Client: Which surface of the target does this nanobody cover?

Consultant: A short acidic helix and the neighbouring strands and loops on the bulb-type lectin domain of comitin, from Dictyostelium discoideum. All structures and binding outcomes here are computed, not measured.

Client: The target sequence is: MELLRQGEHLHSTSRSTLESKCRKYKLIMQNDGNLVLYIGSLKSQSDEYCLWSSASCGKGHGPYRLSMQEDGNLVIYDSRNSAIWASGTMGHGVRGHYSMKLRSSGQIVVYDKYKQILYSSKP

The starting nanobody is: QVQLVESGGGLVQAGGSLRLSCAASGRTFNINVMAWFRRAPGKEREFVAAITRSGRDTYYTDSVKGRFTISRDHAKNTVSLQMNSLRPEDTAVYYCAAYSFDRRTRAVTDSWGQGTRVTVSA

This is the structural model for those sequences.
Amino acid sequence: MELLRQGEHLHSTSRSTLESKCRKYKLIMQNDGNLVLYIGSLKSQSDEYCLWSSASCGKGHGPYRLSMQEDGNLVIYDSRNSAIWASGTMGHGVRGHYSMKLRSSGQIVVYDKYKQILYSSKP
Amino acid sequence: QVQLVESGGGLVQAGGSLRLSCAASGRTFNINVMAWFRRAPGKEREFVAAITRSGRDTYYTDSVKGRFTISRDHAKNTVSLQMNSLRPEDTAVYYCAAYSFDRRTRAVTDSWGQGTRVTVSA
């Protein structure tokens, strides 16, 4: 699954991973609080395979969740519901069907209802 | 922090070969993954191949598997893409990318070259 729909979550303890359509990229909500994009096998979560991260390792207290919110923001929350990272897209675009997609270009993208790009992990 | 300079692009007939090269300079000791991407006219940039720091793992998009070979020379901080059996659909601007990992912050910084054009004529 390459898509996180509005109201959906990745949890650091279960269902923690998205995979690109090309199956070369995996995005993991990790137990250390970091959201990390890897190339290749999930069995090797070594630094050697990291392509992008939220740089939120060690913030807050686990477990963590990544939430695609109804307000358009993509947010990592800790166990105390403190936001430790966000895409910064609250209230952007057109409401109704926000989504986050892991594209085969290796980008993490937040879309609004009409597929306008609100956030990209890469310029 | 990391600068990438690509070379080796050009015009080649279908069935021919080219070797692309990408030289990295700057803070290169943190580079873990180097990769090639390409952008065909009117298309999104797409993954072509990647190689890890150790050189133990290589990755290829399905359409180039068996025809392209990525390799890395740590002494010269270069990555190369040997492209054999080229087809018109391989026509694109090819970009080199390097992914640097900061062990302290666990942040990743990506660096990109300006691209080198490859044209494969029928």

Numbering runs sequentially along each chain, not by an antibody scheme, and mutations are always in the nanobody. What affinity change is expected for T52→I?

Consultant: An increase, so it becomes the current lead. In CDR2, threonine hydrogen-bonds to target E48 and rests against E48 and Y49. Isoleucine gives up the bond but touches both, suggesting that nonpolar bulk matters more here.

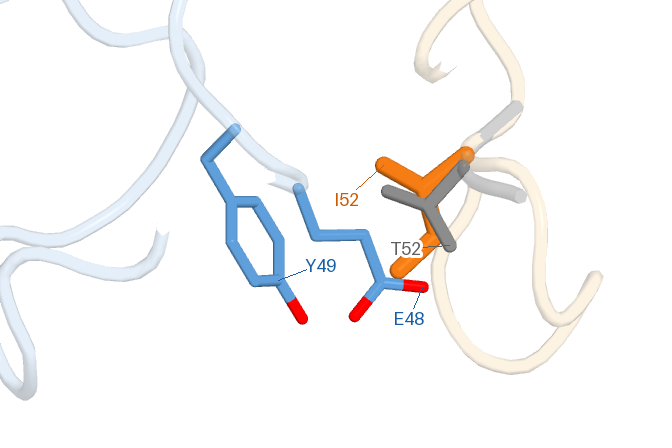
T52→I beside target E48 and Y49, with the old side chain gray, the new one orange and target residues blue. Throughout, dashed lines are the polar contacts of just the one model drawn; a bond that most other predictions lack is treated as absent in the text.

Client: Is N32→Q with F101→L a stronger binder, a weaker one, or unchanged?

Consultant: Stronger, as predicted, and both carry forward. In CDR1, Q32 lies against target D47 and E48, without asparagine's bond to the D47 backbone. In CDR3, L101 still touches target D47 but no longer C50. This round cannot separate their contributions.

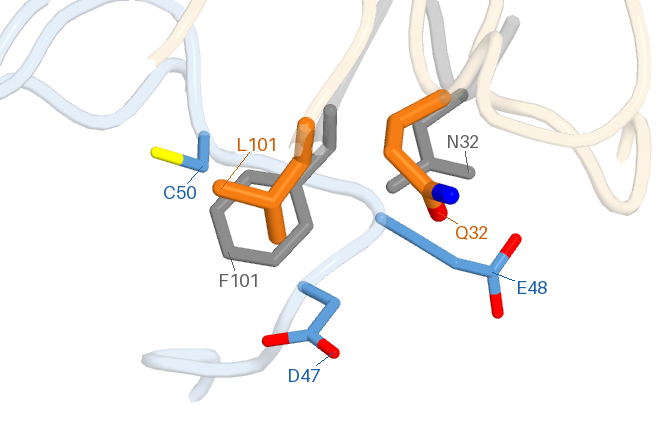
N32→Q and F101→L with target D47, E48 and C50.

Client: Can I52→T with A107→K be regarded as beneficial?

Consultant: No, it is predicted to be detrimental, and the current lead stays. T52 regains its bond to target E48, while K107 in CDR3 only grazes target A55. Binder V33 loses target Y49, and binder D62 loses its salt bridge to target K24.

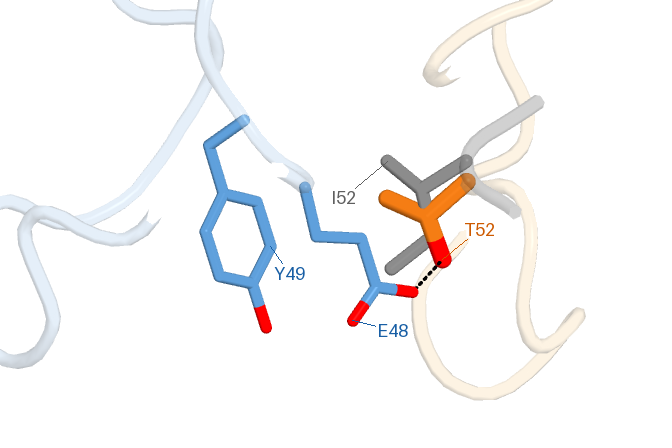
I52→T with target E48 and Y49.

Client: What should I expect from I52→S with R53→A?

Consultant: A large decrease in predicted affinity, so neither is kept. S52 touches target Y49 but not E48. Binder A53 now meets E48, but binder S54 loses a hydrogen bond to it. Serine may be too small, though either mutation could be responsible.

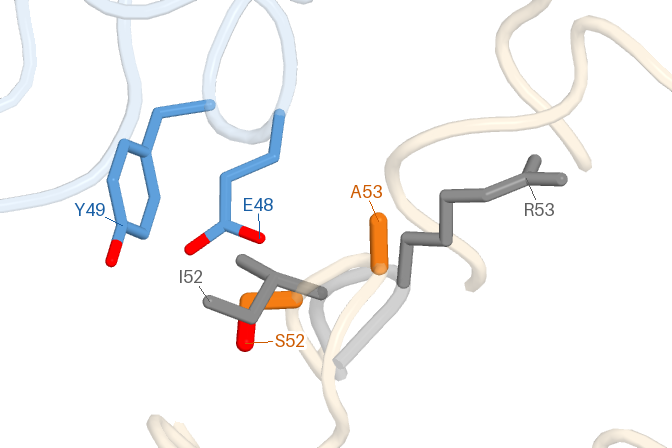
I52→S and R53→A with target E48 and Y49.

Client: How would you classify I52→T with L101→F?

Consultant: As a weaker predicted binder, and it is dropped. T52 bonds to target E48 and F101 reaches target C50 again, but binder V33 loses target Y49, and binder R106 loses its salt bridge to target D47.

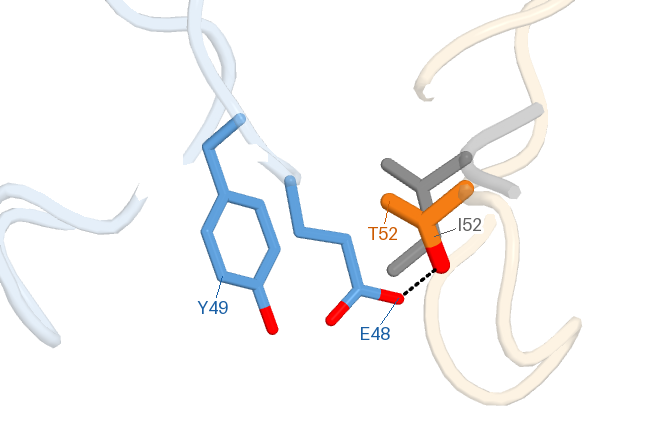
I52→T beside target E48 and Y49.

Client: Does I52→T alone help engagement?

Consultant: No, it harms modelled binding, so I52 stays. The hydrogen bond to target E48 returns, but binder V33 again loses target Y49, and binder D57 sits near the like-charged E48. An exposed hydrogen bond competes with water, which may explain why isoleucine's packing is worth more.

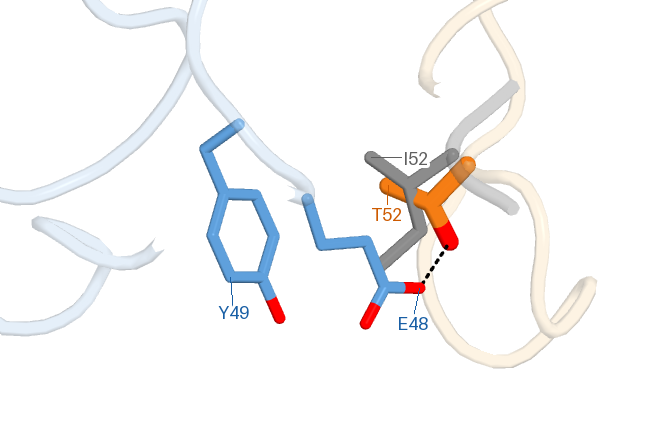
I52→T near target E48 and Y49.

Client: How is affinity expected to move with D57→Y and R103→N?

Consultant: Sharply down, and the current lead stands. Y57 in CDR2 still touches target Y49 but lacks aspartate's hydrogen bond to it. N103 in CDR3 hardly reaches target D47, where arginine forms a salt bridge. Either polar loss could matter.

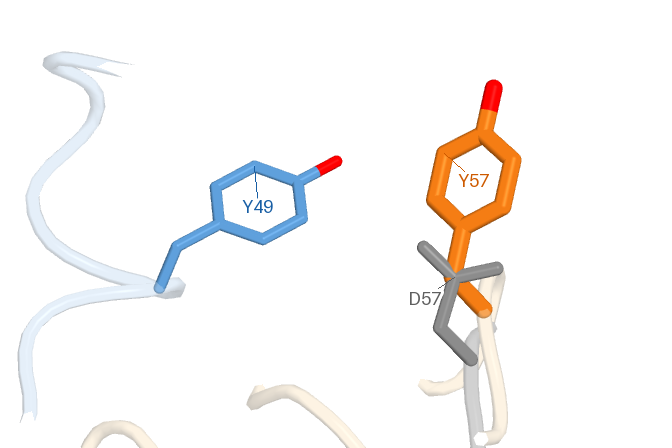
D57→Y with target Y49.

Client: Where does F29→S with A107→K fall: stronger, weaker or unchanged?

Consultant: Slightly stronger in the prediction, and both join the current lead. Position 29 in CDR1 has no stable target contact either way. K107 settles against target A55, which alanine only brushes, and binder R56 gains a salt bridge to target E48. Neither mutation can take sole credit.

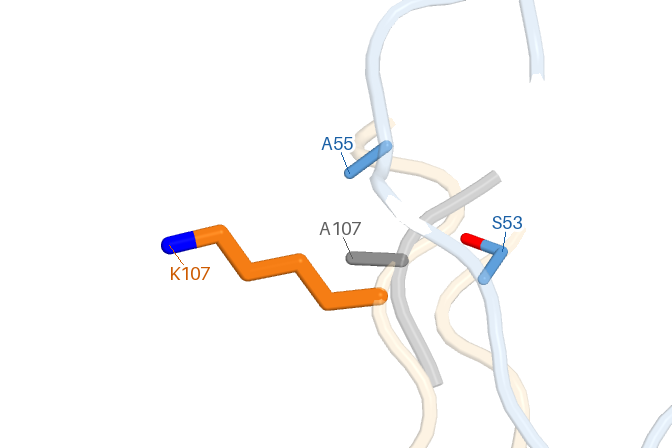
A107→K with target S53 and A55.

Client: Is V108→I beneficial?

Consultant: No, it is predicted to be strongly detrimental, so valine stays. This CDR3 residue lies on target L51 and W52, and isoleucine adds C50. However, binder S54 and R56 lose their hydrogen bonds and salt bridge to target E48. The extra bulk may shift the nanobody enough to loosen CDR2.

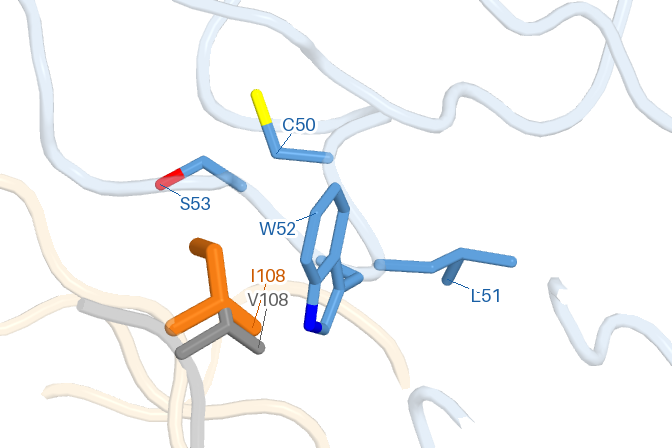
V108→I with target C50, L51, W52 and S53.

Client: What is the expected affinity change for R56→Y?

Consultant: A decrease, so R56 remains. Arginine in CDR2 pairs with target E48, whereas tyrosine finds no lasting partner. Binder R103 also loses its salt bridge to target D47. Positive charge appears to suit this acidic helix.

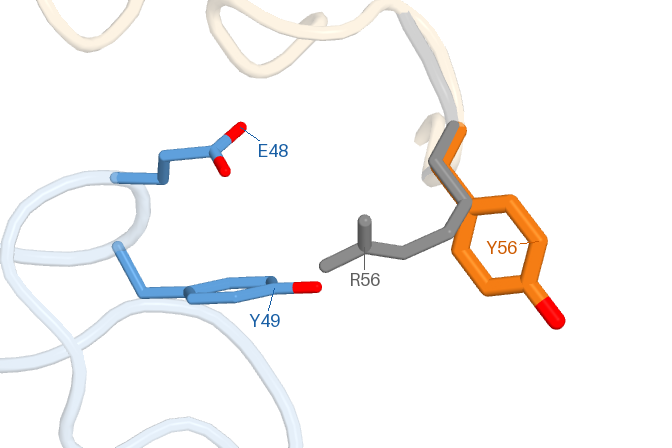
R56→Y with target E48 and Y49.

Client: Which bin does V33→L with T105→W belong in?

Consultant: Much weaker predicted binding, and both are discarded. V33 in CDR1 spans target Y49 and L51, while leucine retains only L51. W105 in CDR3 merely skims target N34, A55 and C57. Binder Q32, S54 and R56 each lose an interaction with target E48, perhaps because added bulk disturbs the fit.

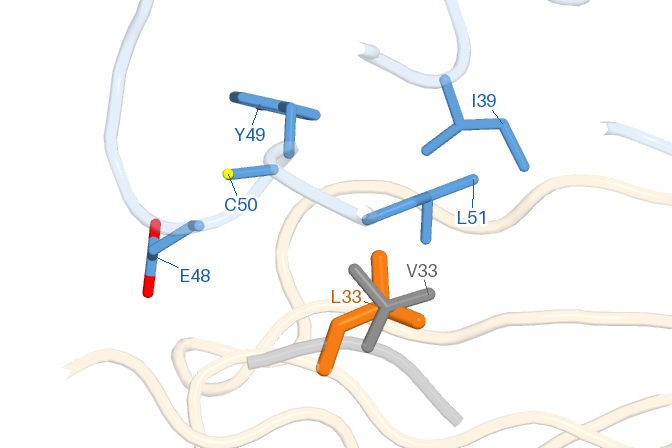
V33→L with target I39, E48, Y49, C50 and L51.

Client: Does Q32→N benefit engagement?

Consultant: No, computed binding suffers, and Q32 stays. Asparagine recovers its bond to the target D47 backbone, but binder I52 loses its packing against target E48, and binder S54 its hydrogen bonds there. The longer glutamine may let CDR2 sit better on the helix.

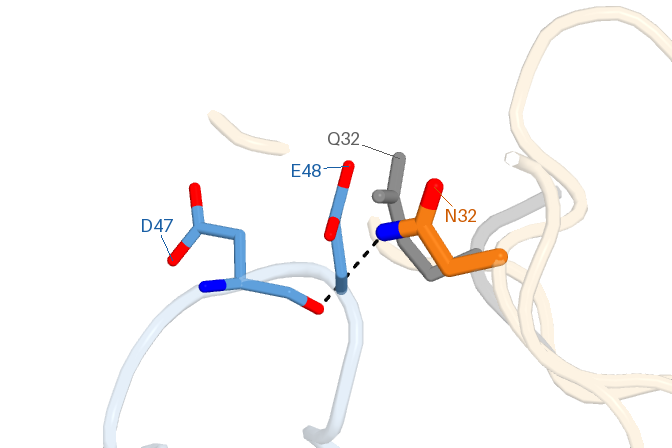
Q32→N with target D47 and E48.

Client: What happens to affinity with I31→F and T58→A?

Consultant: It is predicted to increase, making this the current lead. Neither position, in CDR1 and CDR2 respectively, holds a target contact before or after. Binder Q32 gains a hydrogen bond to the target C50 backbone, and binder D110 a salt bridge to target K122. The effect seems indirect, and the contacts don't show how it arises.

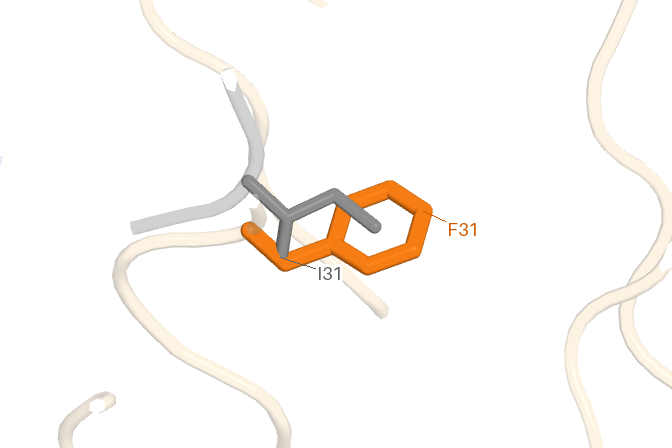
I31→F, with no target residue near enough to draw.

Client: Stronger, weaker or unchanged for S54→R with R106→Y?

Consultant: Far weaker in the model, so neither is kept. R54 in CDR2 trades serine's hydrogen bonds to target E48 for a salt bridge. Y106 in CDR3 keeps the backbone bond to target S53 and contact with A55 and C57, but forfeits the salt bridge to D47. The new charge pair apparently fails to offset these losses.

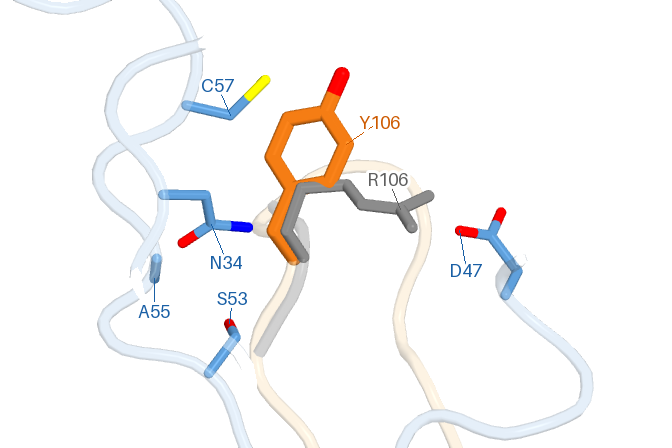
R106→Y with target N34, D47, S53, A55 and C57.

Client: Can V33→I with L101→F be considered beneficial?

Consultant: No, it is predicted to be highly detrimental, and the current lead holds. I33 still touches target Y49 and L51, and F101 adds target C50. Yet binder Q32 loses both target D47 and its bond to the C50 backbone. Crowding by either larger residue is plausible.

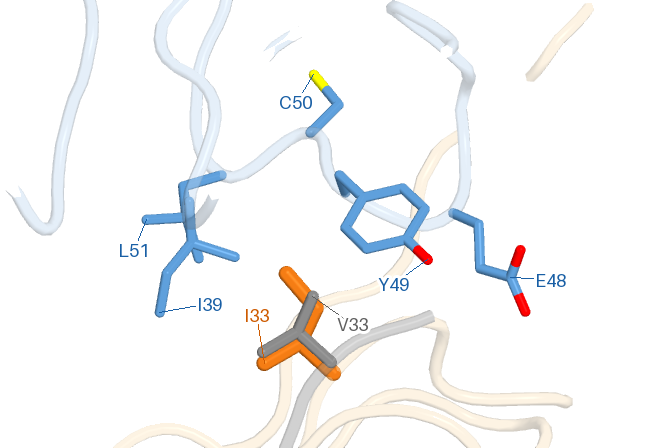
V33→I with target I39, E48, Y49, C50 and L51.

Client: Which design is best overall?

Consultant: The one carrying F29→S, I31→F, N32→Q, T52→I, T58→A, F101→L and A107→K. Its predicted binding is far better than the start's, and its interface is modelled with confidence.

Its sequence is: QVQLVESGGGLVQAGGSLRLSCAASGRTSNFQVMAWFRRAPGKEREFVAAIIRSGRDAYYTDSVKGRFTISRDHAKNTVSLQMNSLRPEDTAVYYCAAYSLDRRTRKVTDSWGQGTRVTVSA

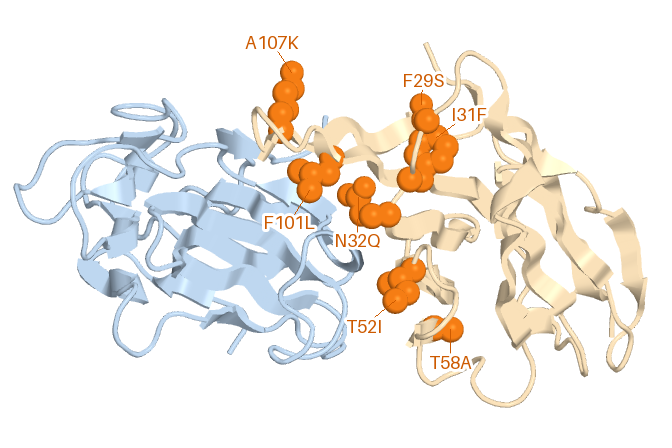
The whole final complex, with the target pale blue, the binder pale orange and side chains that differ from the start as orange spheres.

Client: So what does this target want from a binder?

Consultant: The predictions favor a close fit around target D47, E48 and Y49. Single mutations support binder I52 over threonine for nonpolar packing, Q32 over the shorter asparagine, and positive R56 opposite target E48. On target L51 and W52, they favor compact V108 over isoleucine.

Paired mutations suggest, less firmly, keeping binder S54 and D57 as hydrogen-bonding partners for target E48 and Y49, binder R103 and R106 as positive charges near target D47, and binder V33 and L101 as modest hydrophobic residues. Binder F47 and Y59 cover target I39, though no round varies them.

The predictions disfavor extra bulk at binder 108, and probably at 33 and 101, as does replacing the arginines facing the helix. Above all, avoid gaining a local contact at the cost of CDR2's hold on target E48.